Engineer: The target is pyroglutamyl-peptidase I from Bacillales: MEKLLLTGFEPFLSNPINPTMEVVQALNGKSIGQYEIIGHVLSVDFAKAPEQFLALVEEVKPTIIVSLGLAAGITKISPERVALNVKDGEKDNAGNAFEDAPIKEDGDVAYLSTLPIRKIVNRLNSAGYPTAISNSAGTYLCNNIMYEGLYYAAKNEAIRAAGFIHIPASFELAIEHGRIPGWSMRDLTAAIELALDVCVGKNAG

The starting nanobody, numbered sequentially rather than by an antibody scheme, is: DVQLQASGGGSVQAGGSLRLSCVASQNISGIHIVGWYRQVPGSQRERVALIQDETIAYAGSVEGRFTISRDNAKNSIYLQMNNLKPEDSAVYYCRAQDSDVYWGQGTQVTVSS

Predicted complex (target, then binder):
Amino acid sequence: MEKLLLTGFEPFLSNPINPTMEVVQALNGKSIGQYEIIGHVLSVDFAKAPEQFLALVEEVKPTIIVSLGLAAGITKISPERVALNVKDGEKDNAGNAFEDAPIKEDGDVAYLSTLPIRKIVNRLNSAGYPTAISNSAGTYLCNNIMYEGLYYAAKNEAIRAAGFIHIPASFELAIEHGRIPGWSMRDLTAAIELALDVCVGKNAG
Amino acid sequence: DVQLQASGGGSVQAGGSLRLSCVASQNISGIHIVGWYRQVPGSQRERVALIQDETIAYAGSVEGRFTISRDNAKNSIYLQMNNLKPEDSAVYYCRAQDSDVYWGQGTQVTVSS
Repeated sequence: MEKLLLTGFEPFLSNPINPTMEVVQALNGKSIGQYEIIGHVLSVDFAKAPEQFLALVEEVKPTIIVSLGLAAGITKISPERVALNVKDGEKDNAGNAFEDAPIKEDGDVAYLSTLPIRKIVNRLNSAGYPTAISNSAGTYLCNNIMYEGLYYAAKNEAIRAAGFIHIPASFELAIEHGRIPGWSMRDLTAAIELALDVCVGKNAG
Repeated sequence: DVQLQASGGGSVQAGGSLRLSCVASQNISGIHIVGWYRQVPGSQRERVALIQDETIAYAGSVEGRFTISRDNAKNSIYLQMNNLKPEDSAVYYCRAQDSDVYWGQGTQVTVSS
């Protein structure tokens, strides 16, 4: 059974919940075709999260990496096209903040997703899940993890595809926040499961 | 399955040029990601150039010297390699990617000092 590594994040400061945790937990251990989904939740910590992520990649030895992050306020599932070699953002959960710092001193300026992002968008929209490609994952931990995965994959052919998908807030988070749109956790989970199905290839499974 | 046939490799002096071609067995216009990778003995294949839809990215080591292109009418992917250096010596593989990944058989590029 080939392995798909699916990651999400713990809650961040003012958000008491993170729907990516729930999606990852719901899909962990499920099979899609010849793939087993191996789900893990990463710390919101600029020092720890990359180490956790790389350790998981080394241990799991996945063929596909899909990382999830919350983008509170967006209305659509958003597969990310590009990761930038930049750390620049607010304090993480450990109080670390960076401004215009590189993720990898020796890394390329950017890496493009190798997930089938156009097919993901088309398939999800056809199933009734609003989805659009995003051309900026920001410069916080989501972008950092996307960059780390693509950096590793560019030098490790065993990883067929890697990339990042931002998701909207859940209803539960929207209620707590009070000023952002939300999706049901059922729809978020179903949409991501369908995106993973596109990544693994239906004819292969 | 898509089958890819790579060609255009050879021996060239440093500073020279080569053009690699990769012809697909069937229409690849619906394949969103195509690229070129290279491998030196004892290493894994490394990405050299990638086209994702209309967006192009290059490895830093080849930026400004190599140009990837595709011609959907000819079911072909190309890599124009200029100002070649000895460290560019490798077997070059074309790759087409959707949910599945298809590799060409490789074509050897040798650059002498």

Analyst: Every structure and effect on binding here is computed, not measured.

Engineer: The first variant makes H32Y and I33L in the binder's CDR1, where H32 rests against target R118 and I33 against target T114. What happens?

Analyst: The pair is predicted to strengthen binding and becomes the current lead. Y32 lies along the target's T114, L115 and P116 and hydrogen-bonds to the T114 backbone, while L33 still touches T114. Tyrosine's fit to this loop may outweigh the binder's lost bonds to target R81, though neither mutation is tested alone.

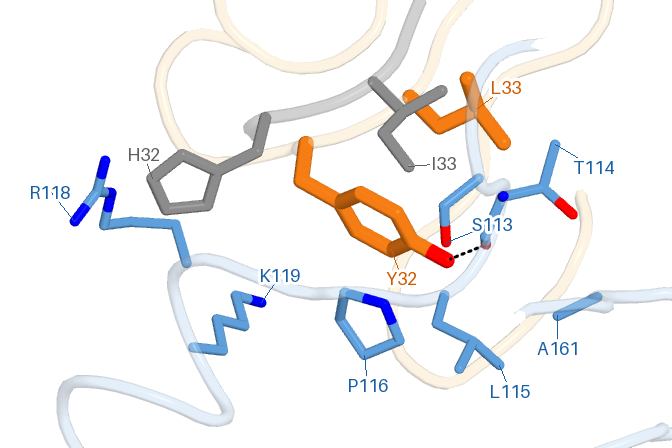
H32Y and I33L near target T114, P116 and R118, with old side chains gray, new ones orange and target residues blue. In every panel, a dashed line is a polar contact in that particular model; the discussion ignores those that don't recur across predictions.

Engineer: In CDR3, Q97 and S99 both hydrogen-bond to target R160, and S99 touches target G201. What about Q97E with S99V?

Analyst: This scores far below the current lead, with no reliable placement of the binder. A new charge near the target backbone or the loss of serine's hydroxyl could be responsible.

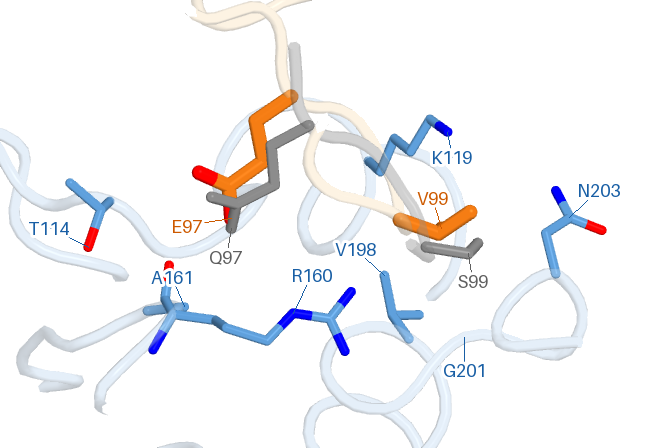
Q97E and S99V beside target R160, A161 and G201.

Engineer: And Y32D with T55F? Y32 covers the target's T114 loop, and T55 in CDR2 touches target L112.

Analyst: The modelled interface deteriorates. D32 only grazes target R118 and K119, while F55 leans on target R81 and L112. Bonds to R81 return elsewhere, but apparently cannot replace tyrosine's hold on the loop.

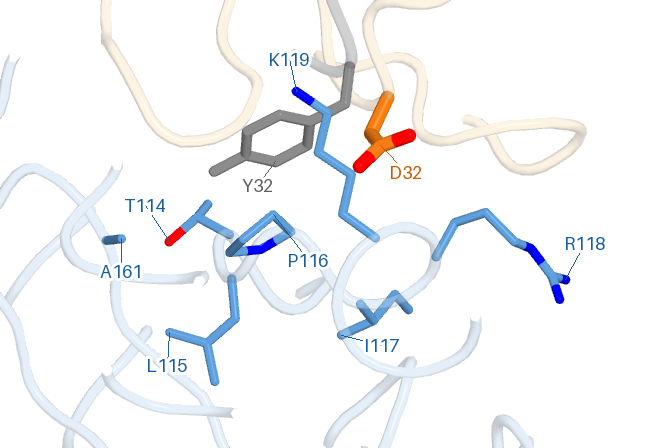
Y32D beside target T114, P116, R118 and K119.

Engineer: In CDR2, Q52 bonds to the target backbone at S113 and L115 and touches I117, while A57 sits against target L112. How do Q52N and A57G fare?

Analyst: They are predicted to stabilize the complex, and both are carried forward. N52 keeps both backbone bonds, G57 hardly reaches L112, and binder R45 and D98 gain hydrogen bonds to target E157 and R160, respectively. Smaller residues may let the binder settle closer.

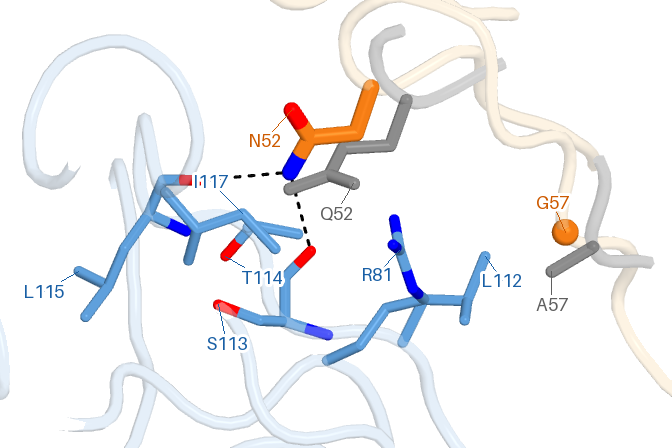
Q52N and A57G near target L112, S113, L115 and I117.

Engineer: Next come Y32L and Y58A. Y32 holds the target's T114 loop, whereas Y58 in CDR2 only brushes target D108.

Analyst: Predicted binding weakens sharply, and no dependable pose emerges. Leucine cannot supply tyrosine's hydrogen bond, but removing Y58 might also unsettle the binder's own structure.

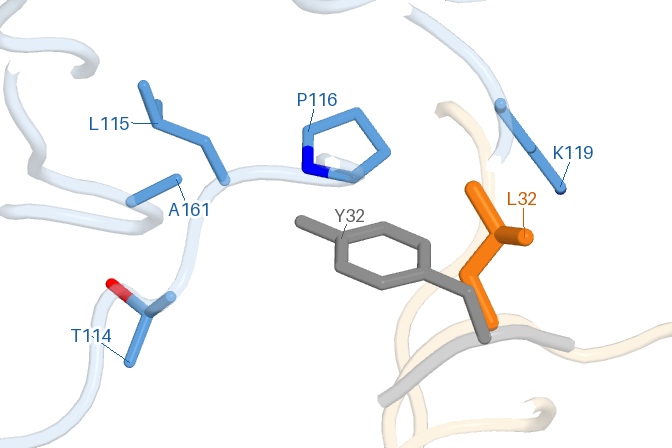
Y32L laid onto the earlier design's pose, near target T114, L115 and P116.

Engineer: What about L33A and G57L, where L33 rests on target T114 and G57 skims target L112?

Analyst: The variant scores far below the current lead, and its docking is uncertain. Alanine may give up useful packing, while leucine may crowd L112.

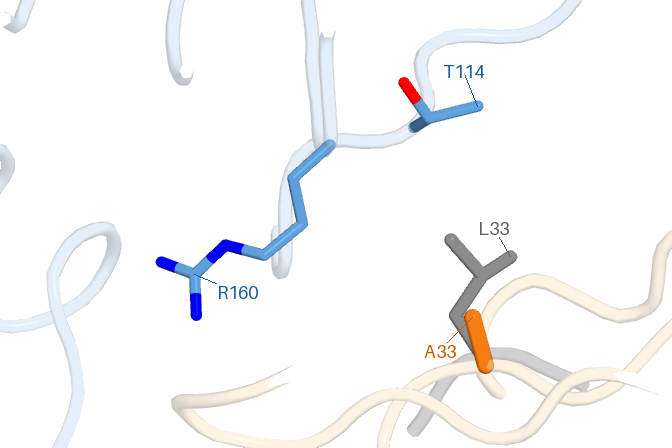
L33A laid onto the earlier design's pose, beside target T114 and R160.

Engineer: E54 in CDR2 has no stable target contact, and Q97 lies against target R160, bonding to its backbone. What do E54G and Q97N do?

Analyst: The modelled interface improves, making this the current lead. N97 keeps the same contacts, G54 has no lasting partner, and binder R95 loses its bond to R160. The contacts don't explain the gain, which could come from either mutation.

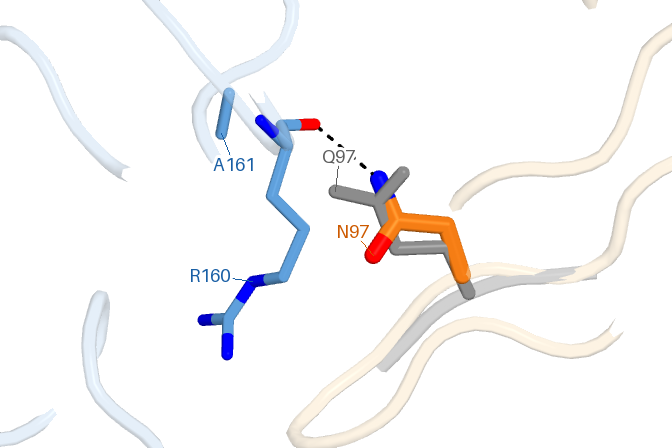
Q97N next to target R160 and A161.

Engineer: Now N52S with D98Q. N52 bridges the target backbone at S113 and L115, while D98 in CDR3 forms a salt bridge with target K119 and bonds to R160.

Analyst: These are predicted to destabilize the complex greatly. S52 holds only S113, and Q98 has no consistent contact. Serine is probably too short to bridge the loop, and glutamine lacks the charge to pair with K119. New contacts from binder D53 to target I117 and R118 don't compensate.

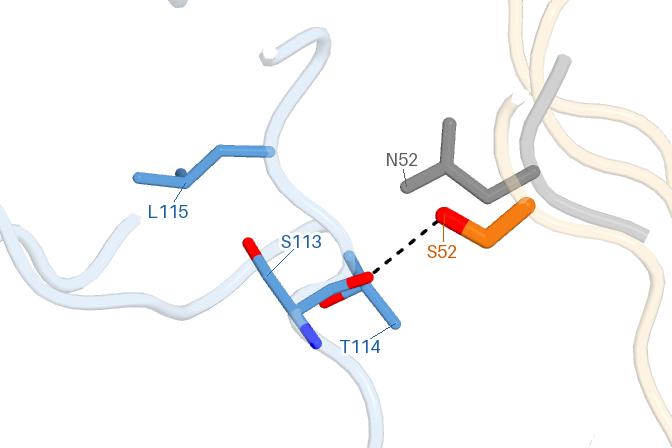
N52S beside target S113, T114 and L115.

Engineer: T55 now hydrogen-bonds to target R81 as well as touching L112, and N97 holds target R160. How does T55E with N97Q compare?

Analyst: It scores below the current lead. E55 gains a salt bridge with R81 but leaves L112, and Q97 keeps the R160 contacts. The lost packing or the longer amide at 97 may cost more than the charge pair returns.

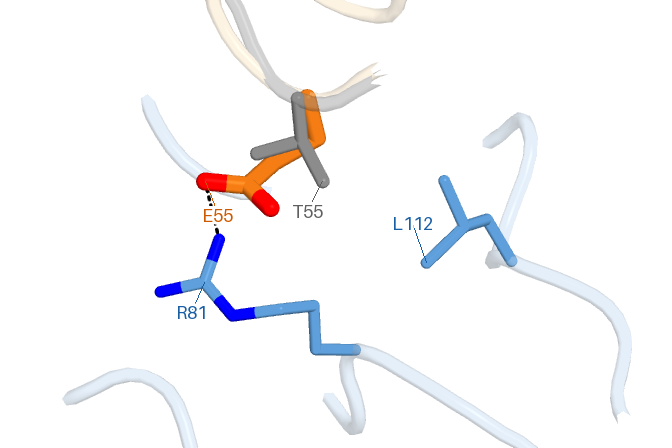
T55E with target R81 and L112.

Engineer: Suppose Y32H and N52Q restore the starting residues at two positions that bond to the target's S113 to L115 backbone?

Analyst: The modelled interface deteriorates markedly. Q52 retains both bonds, but H32 touches only target P116, losing T114 and L115. That suggests position 32, although the extra length at 52 may contribute.

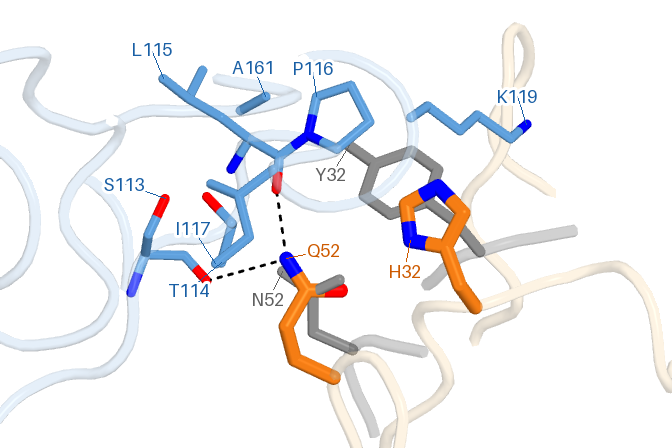
Y32H and N52Q along target S113, T114, L115 and P116.

Engineer: And Y32M with S99Q? Y32 sits on that same loop, and S99 touches target G201 while its backbone bonds to target R160.

Analyst: They are predicted to weaken binding severely, leaving no trustworthy pose. Methionine lacks tyrosine's ring and hydroxyl, and glutamine may be too large beside G201.

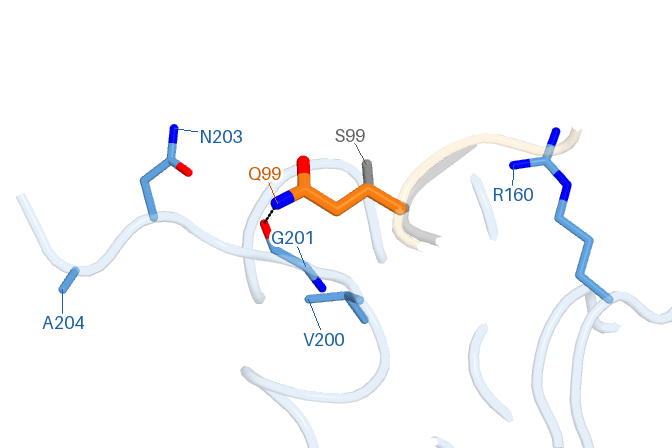
S99Q near target R160, V200 and G201.

Engineer: In CDR2, G57 and A59 make only glancing contact with target L112 and D108, respectively. What comes of G57T and A59F?

Analyst: The variant falls far below the current lead, and the binder cannot be placed with confidence. Light contact need not mean spare room, so added bulk may push the surfaces apart.

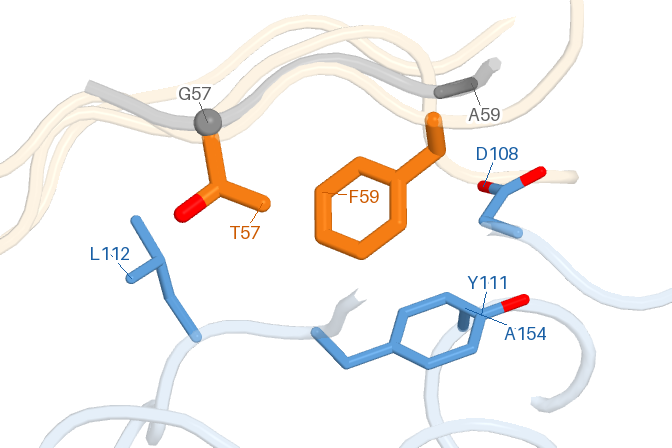
G57T and A59F laid onto the earlier design's pose, near target D108, Y111 and L112.

Engineer: How about G57F with R95T? G57 skims target L112, and R95 in CDR3 grazes target E157, I159 and R160.

Analyst: The complex is predicted to be much less stable. F57 does rest against target Y111 and L112, while T95 has no regular partner. The ring may prevent close seating, or arginine's charge may matter near E157.

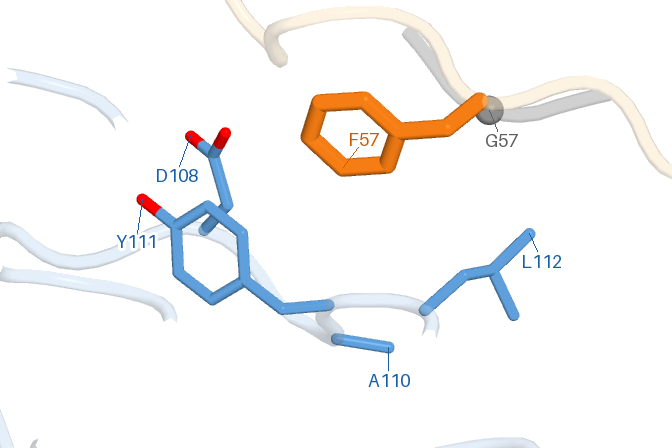
G57F beside target Y111 and L112.

Engineer: Take Y32F with T55F, where the existing hydroxyl-bearing residues bond to target T114 and R81, respectively.

Analyst: Predicted binding drops steeply. F32 still covers target L115 and P116 but loses the T114 bond, and F55 touches R81 without the hydrogen bond or the L112 contact. Either missing hydroxyl could matter, as could the bulk at 55.

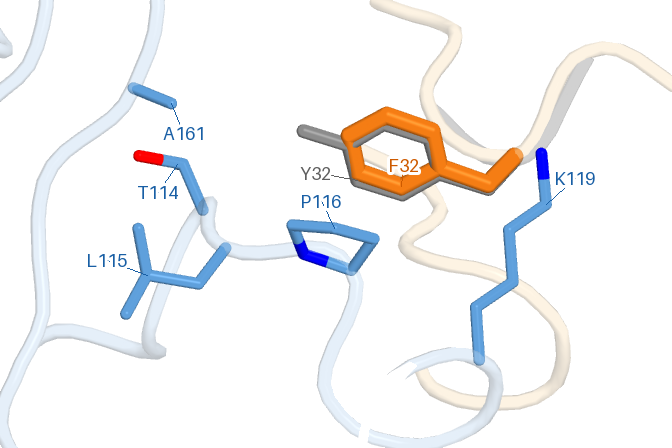
Y32F near target T114, L115 and P116.

Engineer: What if Y32H is paired with N97Q, changing the residues on the target's T114 loop and R160?

Analyst: That scores far below the current lead. This time H32 bonds to T114 and touches P116, but it misses L115. Q97 keeps its contacts, while neighbouring D98 loses its bond to R160. A hydrogen bond at 32 may be insufficient without tyrosine's broader packing, though N97Q could share the cost.

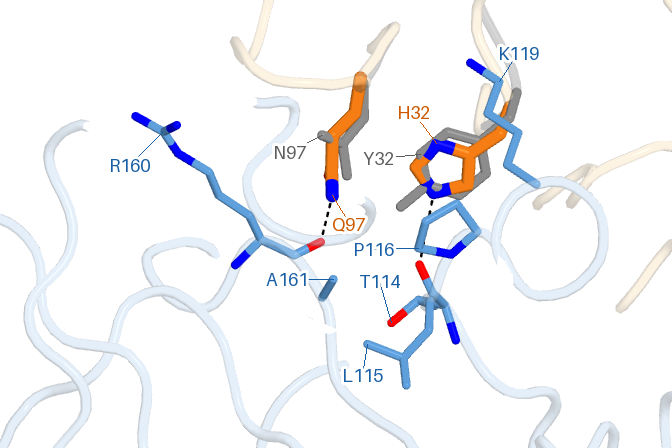
Y32H and N97Q near target T114, P116 and R160.

Engineer: And T55D with R95A? T55 contacts target R81 and L112, and R95 lightly touches the target around E157 and R160.

Analyst: The modelled interface deteriorates. D55 forms a salt bridge with R81 but loses L112, and A95 makes no persistent contact. As with glutamate, trading packing for charge seems unhelpful, although the lost arginine clouds that inference.

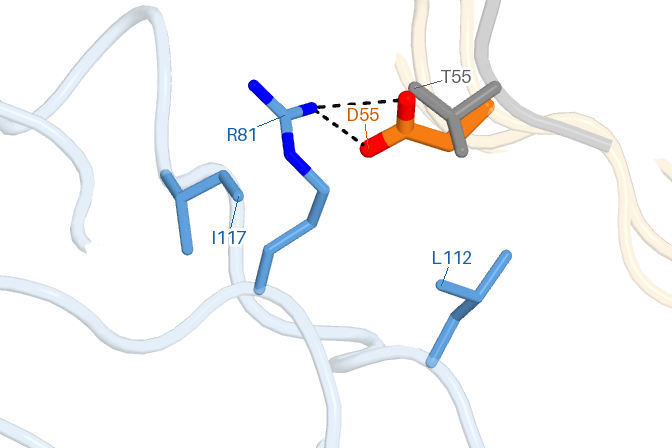
T55D with target R81 and L112.

Engineer: Which design comes out best overall?

Analyst: The one carrying H32Y, I33L, Q52N, E54G, A57G and Q97N scores far above the start, with a confidently predicted interface: DVQLQASGGGSVQAGGSLRLSCVASQNISGIYLVGWYRQVPGSQRERVALINDGTIGYAGSVEGRFTISRDNAKNSIYLQMNNLKPEDSAVYYCRANDSDVYWGQGTQVTVSS

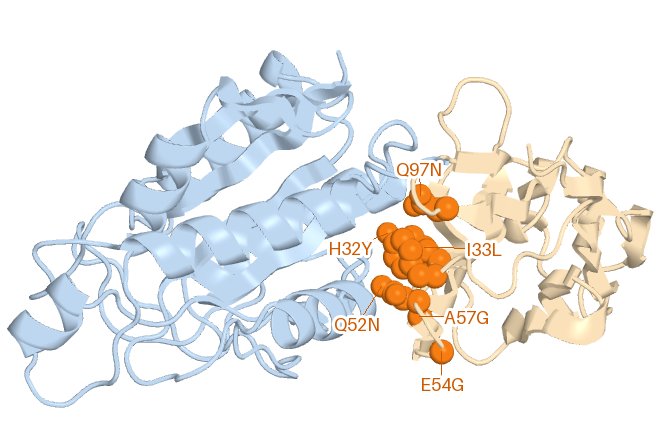
The whole final complex, with the target pale blue, the binder pale orange and side chains that differ from the start as orange spheres.

Engineer: So what does this target want from a binder?

Analyst: The predictions favor hydrogen bonds to its loop backbones, supported by close packing. Along target L112 to P116, that means tyrosine at binder position 32, leucines at 33 and 50, and asparagine at 52, with threonine at 55 reaching both L112 and R81. Around target R160, they favor a short amide at 97, serine at 99, valine at 101, and aspartate at 98 to pair with target K119. The binder's framework contributes too, with Q44, R45 and W103 meeting target E157, R47 meeting A154, and G60 meeting D108.

They disfavor variants that replace Y32 or R95, enlarge positions 57, 59 or 99, or put an acid or aromatic ring at 55. Because the mutations all come in pairs, each single-position preference remains an inference.